Interviewer: This site sets greasy helical side chains beside acidic groups and a strand with backbone available for hydrogen bonding. How does a nanobody cover such mixed chemistry? The target is a bacterial polymerase nucleotidyl transferase domain-containing protein.

Target sequence: MRREQVMTVLGSYFEEIRRRFGVVSLRLFGSVARDEAVSASDIDILVDFGGPAGFSQYMDLLFFLEGLLGGSVDLVTVRGLRDELREDIQREAIRVA

Starting nanobody: QVQLQESGGGLVQPGGSLRLSCAASGFDFSEADMYWVRQAPEKGLEWVSTIMPDNGTPYYKDSVKGRFTVSRDNAKNTLYLQMNSLKPEDAAQYYCAKLERRGGGYSADTESRGQGTQVTVSS

Backbone model:
């Protein structure tokens, strides 16, 4: 999926995502956010749960997003973001809501 | 190349039991995070259970805790899901797969999942 399509789908479902999974915000990063994705590209998503997330909460969201977007999703939490990746993600990340 | 073959599904009555197997090849199974996911008709994918490579630390979706047990046999490259006290809502196509670790998160590799095995629960 291209950037505009991903942003539209996530935006349309964001209220359900917030309610069902306790999500505070979602951001798109990586090749899709740069509008450079090819059909085999992962969809890189940064999620903020507003605090510690349980493993089940994280996994439920991961597979929900995979089903929603129809492709491989790389789901990264704000709390789990490594320092060496932080500047790159801050530079390119696009907030969905 | 990752290859996975699920088996052990079938038709059971409510309260019955089934044991699913997942035969794995093409990767180092003993170091892989493995998971089960299921899909019922007209529904999206639902995560069921994950088992870590270390001492086999298991994680379960809340609705299956106490009824399902995930296990692994690294000598046989096989993942198992023991399903007890089956309910109609457990009916689905069950898939196993390797869970990929990525920089601070996970990615589910949909292309490595097998054909799945059908679990049907009916009176």
């Amino acid at each position: 999926m291209r950037r505009e399509q991903v942003m539209t789908v996530l935006g349309s479902y964001f209220e359900e995502i917030r309610r069902r999974f306790g999500v505070v915000s979602l951001r798109l990063f990586g090749s899709v956010a740069r509008d450079e994705a090819v059909s085999a590209s992962d969809i890189d998503i940064l999620v903020d749960f507003g605090g510690p997330a349980g493993f089940s909460q994280y996994m439920d969201l991961l597979f929900f997003l995979e089903g929603l977007l129809g492709g491989s999703v790389d789901l990264v939490t704000v709390r789990g973001l490594r320092d060496e990746l932080r500047e790159d993600i801050q530079r390119e990340a696009i907030r969905v809501a | 190349q990752v290859q996975l073959q699920e088996s052990g599904g079938g038709l059971v009555q409510p309260g019955g039991s089934l044991r699913l197997s997942c035969a794995a090849s093409g990767f180092d199974f003993s170091e892989a995070d493995m998971y089960w996911v299921r899909q019922a008709p007209e529904k999206g994918l639902e995560w069921v259970s994950t088992i870590m490579p270390d001492n086999g630390t298991p994680y379960y979706k809340d609705s299956v805790k106490g009824r399902f047990t995930v296990s692994r046999d690294n000598a046989k490259n096989t993942l198992y899901l023991q399903m007890n006290s089956l309910k109609p809502e457990d009916a689905a196509q069950y898939y196993c797969a390797k869970l990929e670790r990525r920089g601070g998160g996970y990615s589910a590799d949909t292309e490595s999942r097998g054909q799945g095995t059908q679990v049907t629960v009916s009176s």

Designer: All structures and binding effects here are computed predictions, not laboratory measurements. Numbering is sequential along each chain, without an antibody scheme. Initially, binder Y35, V37, L45 and W47 gather around target F63, while binder W47, T50, M52 and Y59 cover target F55. The binder's CDR3 loop follows the target strand from V73 to L75.

Interviewer: Suppose the binder takes D109->N. What happens to binding?

Designer: Little change is predicted. In CDR3, D109 has no stable partner, and the neutral asparagine only grazes target E66 and S72. The starting sequence remains the working design.

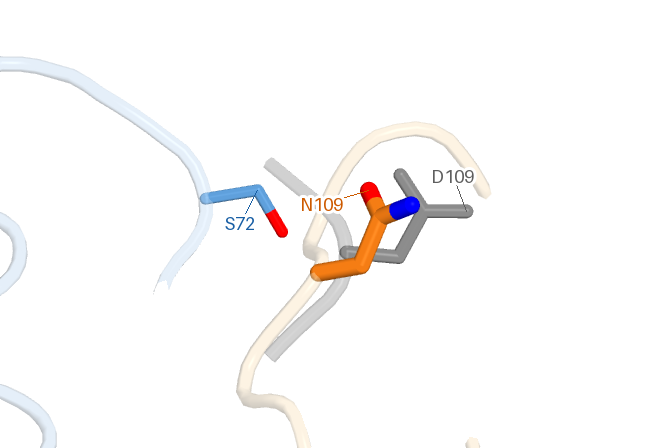
D109->N near target S72, with the old side chain gray, the new one orange and target residues blue. Throughout, dashed lines are the polar contacts of just the one model drawn; the text follows the consensus of the predictions, so the two can differ.

Interviewer: How does G105->P look for binding?

Designer: Poor; predicted binding deteriorates. This CDR3 glycine brushes target Y58, L75 and V76, and with proline the binder cannot be placed reliably. Proline restricts the backbone, so the loop may need a shape that glycine allows.

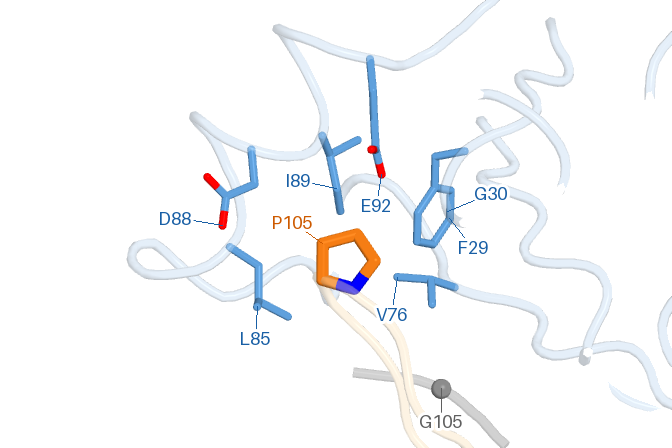
G105->P laid onto the earlier pose, with target F29, V76, L85 and I89.

Interviewer: How would binding shift with M52->I, Y106->F and A108->R?

Designer: It is predicted to weaken. Binder M52 in CDR2 rests on target F55, while Y106 and A108 in CDR3 rest on target Y58 and F63. The variant has no dependable pose. Arginine may be too large and charged beside F63, but no substitution is isolated.

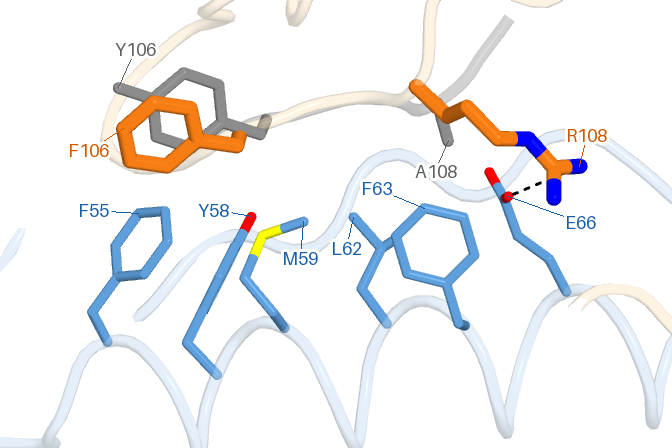
Y106->F and A108->R with target F55, Y58, M59, L62, F63 and E66.

Interviewer: Do G105->V and A108->Q improve recognition of the target?

Designer: No, modelled recognition worsens, and the binder's placement becomes uncertain. Both enlarge small CDR3 residues, one near the target strand and one against target F63. Crowding at either is plausible.

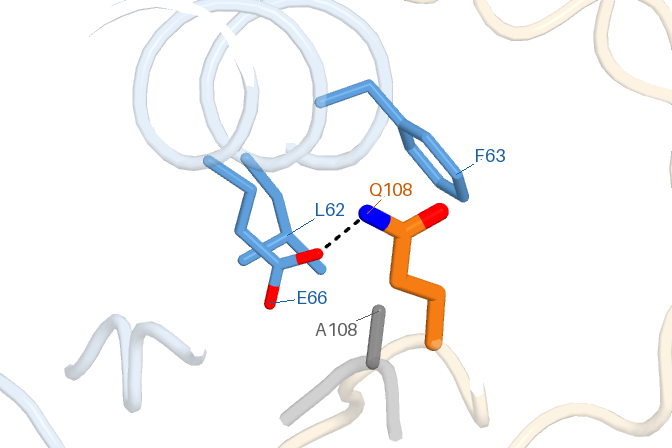
A108->Q beside target L62, F63 and E66.

Interviewer: Is T110->L expected to enhance or reduce affinity?

Designer: It is expected to do neither. Threonine and leucine at this CDR3 position both just skim target E66, so the added hydrocarbon seems to find nothing to cover. Threonine stays.

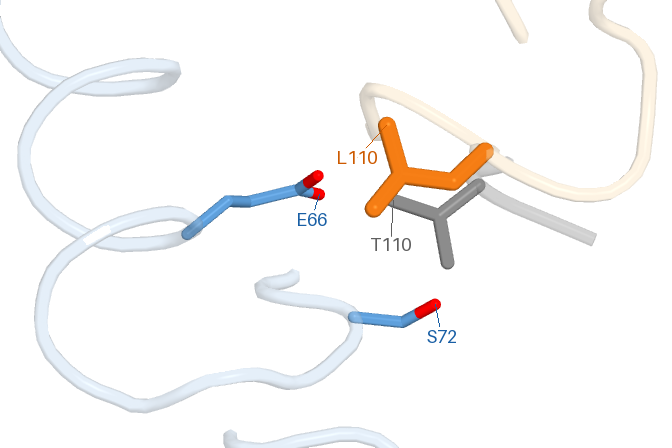
T110->L near target E66 and S72.

Interviewer: Suppose M52->F, Y59->E and Y106->V come in together. What happens?

Designer: Binding is predicted to weaken. Binder M52 and Y59 lie against target F55, and binder Y106 against target Y58. Losing the tyrosine rings could strip away that packing, but without a trustworthy new pose the cause stays open.

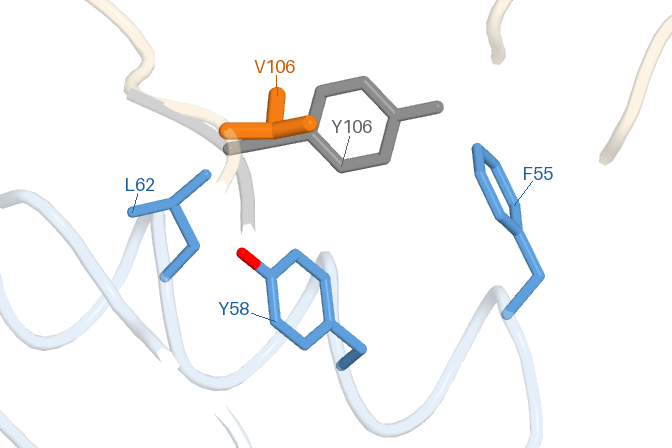
Y106->V with target F55, Y58 and L62.

Interviewer: How do G104->V, G105->K and S107->L look?

Designer: Unfavorable; computed binding deteriorates, and no convincing complex emerges. The binder's glycines lightly touch the target around V76, while its S107 hydrogen-bonds to the backbone of target V73. Leucine has no hydroxyl, and replacing glycines limits how CDR3 bends; either could matter.

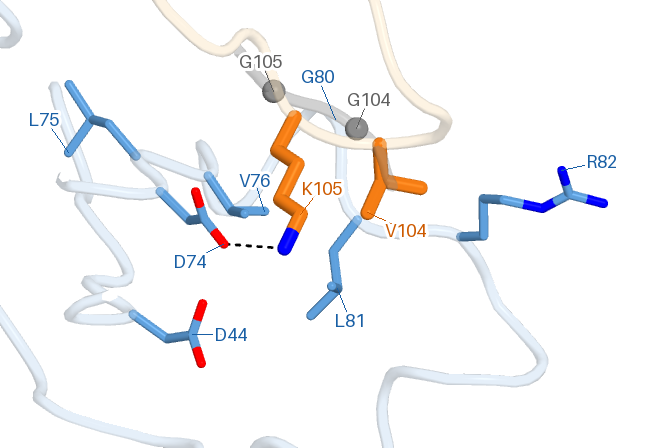
G104->V and G105->K with target D74, L75, V76 and G80.

Interviewer: How would binding shift with S107->D alone?

Designer: It would likely weaken, by the prediction. Besides bonding to target V73, the serine sits against target D74, which would presumably repel another carboxylate. That is an inference, since the variant's pose is unreliable. The working design is still the starting one.

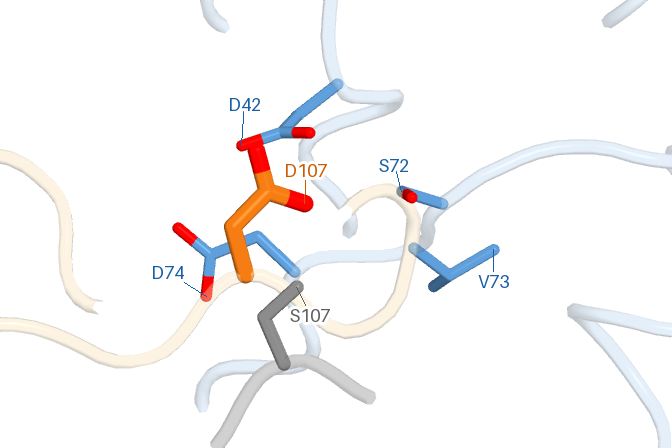
S107->D laid onto the earlier pose, with target D42, S72, V73 and D74.

Interviewer: Does Y59->F improve recognition?

Designer: No; predicted recognition is about the same. Either ring at this CDR2 position lies against target F55, suggesting that the hydroxyl adds little. Tyrosine is retained.

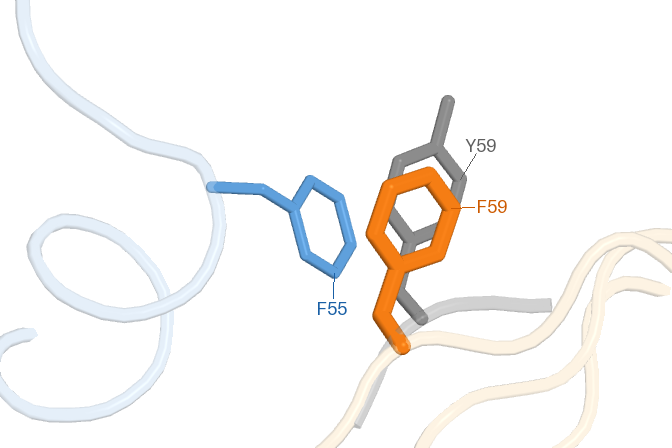
Y59->F beside target F55.

Interviewer: Is Y35->V expected to enhance or reduce affinity?

Designer: It is expected to enhance it. Valine in CDR1 keeps the contact with target F63, while binder L99 now also reaches F63 and binder Y106 reaches target M59. A smaller side chain may let those neighbors settle closer. V35 enters the working design.

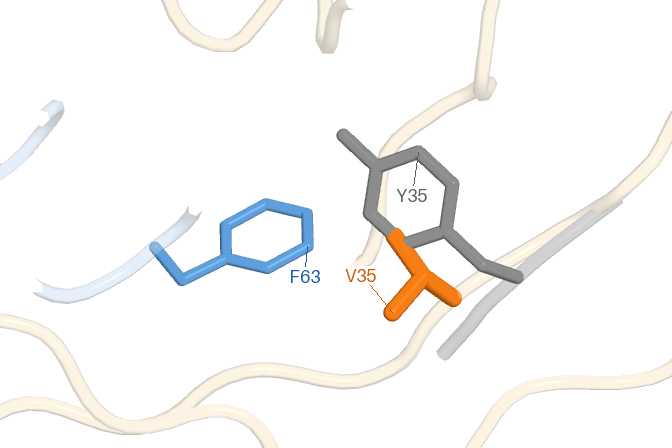
Y35->V beside target F63.

Interviewer: Suppose that design takes V35->Y and R102->K. What follows?

Designer: Predicted binding weakens. In CDR3, R102 forms a salt bridge with target D42, and lysine bridges to D74 as well. However, the new packing by binder L99 and Y106 disappears, along with a backbone hydrogen bond from binder A108 to target E66. The returning tyrosine may be responsible, though the substitutions are not separated. Neither is kept.

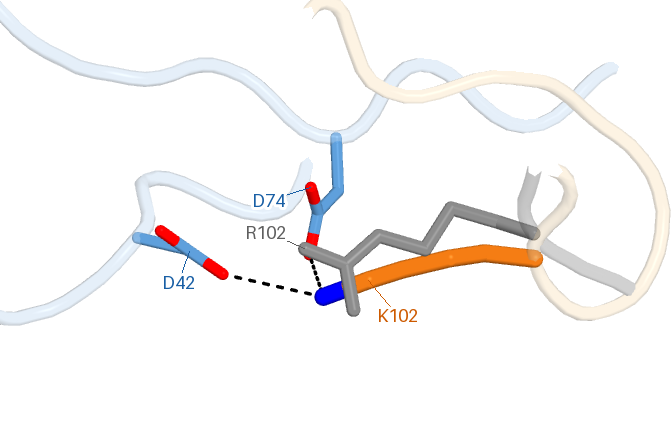
R102->K with target D42 and D74.

Interviewer: How do M52->F and G103->Y look?

Designer: Promising: predicted binding improves. Binder F52 lies on target F55 as methionine does. In CDR3, G103 has no lasting contact, whereas tyrosine reaches target L81, R82 and L85 and hydrogen-bonds to the R82 backbone. Covering that extra surface is a plausible explanation, although F52 may contribute. Both join the working design.

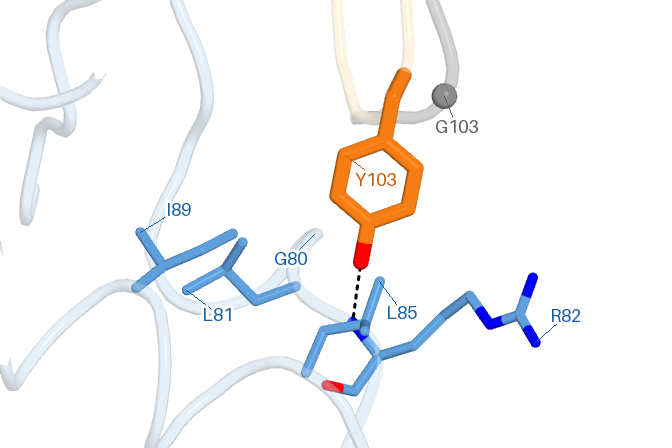
G103->Y with target G80, L81, R82, L85 and I89.

Interviewer: How would binding shift with F52->K, Y59->G and G105->A?

Designer: It is predicted to weaken greatly. Binder positions 52 and 59 both let go of target F55, and binder L45 and L99 lose target F63. New contacts, including binder A105 against target V76, do not compensate. Removing the CDR2 rings from F55 seems the likeliest cause, and the design is dropped.

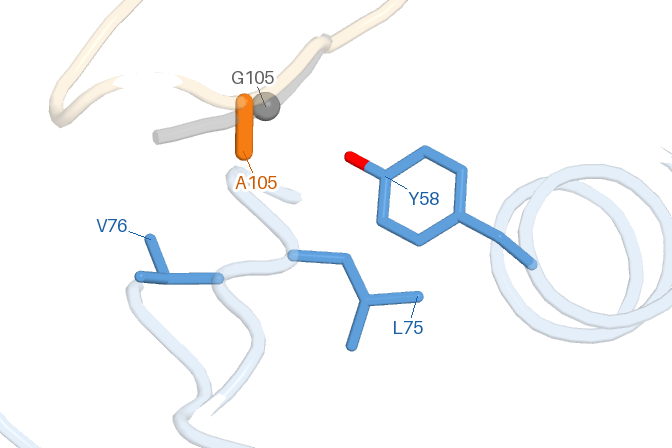
G105->A with target Y58, L75 and V76.

Interviewer: Do D28->T, A32->Y and V35->Y improve recognition?

Designer: No, modelled recognition is far worse. CDR1 positions 28 and 32 make no steady contact before or after, and position 35 still meets target F63. Binder L45 and L99 lose F63 and binder W47 loses target D60, although binder Y103 gains target F29 and binder Y106 gains target F55. These mixed changes do not readily explain so large a drop. The working design stands.

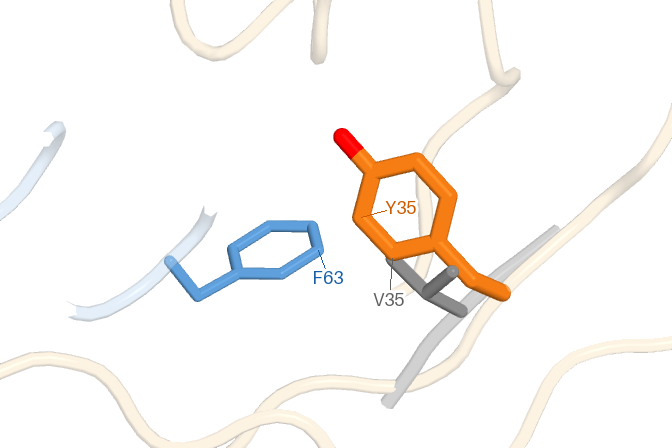
V35->Y beside target F63.

Interviewer: Are V35->Y, R102->K and T110->S expected to enhance or reduce affinity?

Designer: They are expected to enhance it, and all are carried forward. Binder K102 bridges to target D42 and D74, and S110 makes a backbone hydrogen bond to target E66, which threonine only brushes. Binder Y35 still meets target F63, while binder L99 loses it. Binder L45, Y103 and Y106 gain target E66, F29 and F55, respectively.

The same substitutions at 35 and 102 fare worse without binder F52, Y103 and S110. Serine may help the loop sit closer, but the background also differs, so it cannot take sole credit.

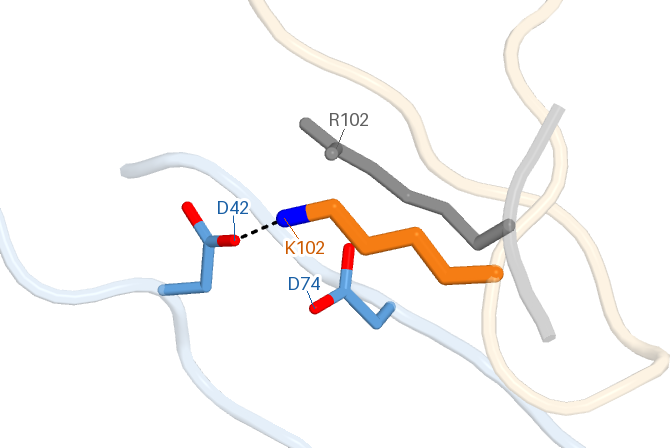
R102->K beside target D42 and D74.

Interviewer: Suppose D109->N is introduced into this working design. What happens?

Designer: Predicted binding weakens sharply, so aspartate stays. Binder D109 now rests against target S72, and asparagine loses that contact. Binder A108 and S110 also lose their packing and hydrogen bond to target E66, and binder Y106 leaves target F55. A substitution that is neutral in the starting design seems to matter once this stretch of CDR3 is engaged, though the contacts do not show why the charge would help.

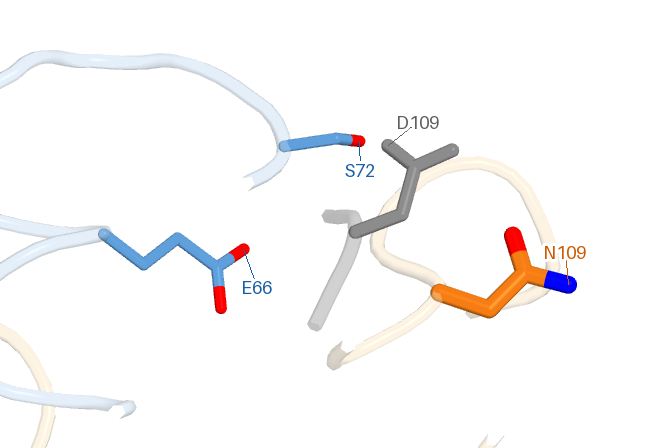
D109->N with target E66 and S72.

Interviewer: Which design comes out best overall?

Designer: The one carrying M52->F, R102->K, G103->Y and T110->S, with position 35 back at tyrosine. Its predicted binding is far better than the starting design's, and its modelled interface is moderately confident.

Final sequence: QVQLQESGGGLVQPGGSLRLSCAASGFDFSEADMYWVRQAPEKGLEWVSTIFPDNGTPYYKDSVKGRFTVSRDNAKNTLYLQMNSLKPEDAAQYYCAKLERKYGGYSADSESRGQGTQVTVSS

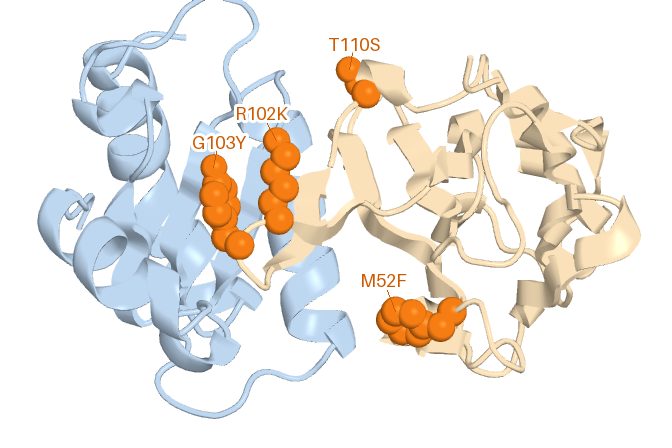
The whole final complex, with the target pale blue, the binder pale orange and side chains that differ from the start as orange spheres.

Interviewer: What does this target want from a binder?

Designer: The predictions favor hydrophobic cover for target F55 and F63. Binder W47 spans both, rings at 52 and 59 cover F55, and V37 and L45 meet F63. Position 35 can be valine or tyrosine, depending on its surroundings. Positive binder residues match the acids: K61 with target D60, K102 with target D42 and D74, and R113 with target E66.

In CDR3, they favor Y103 reaching toward target L85, Y106 against target Y58, and small S107 and A108 bonding to the target strand, followed by D109 and S110. They disfavor an acid at 107, proline at 105, and combinations that strip the rings from target F55 or add bulk at binder 104, 105 and 108. Any substitution needs judging in its own background, because its predicted effect can change with the rest of the interface.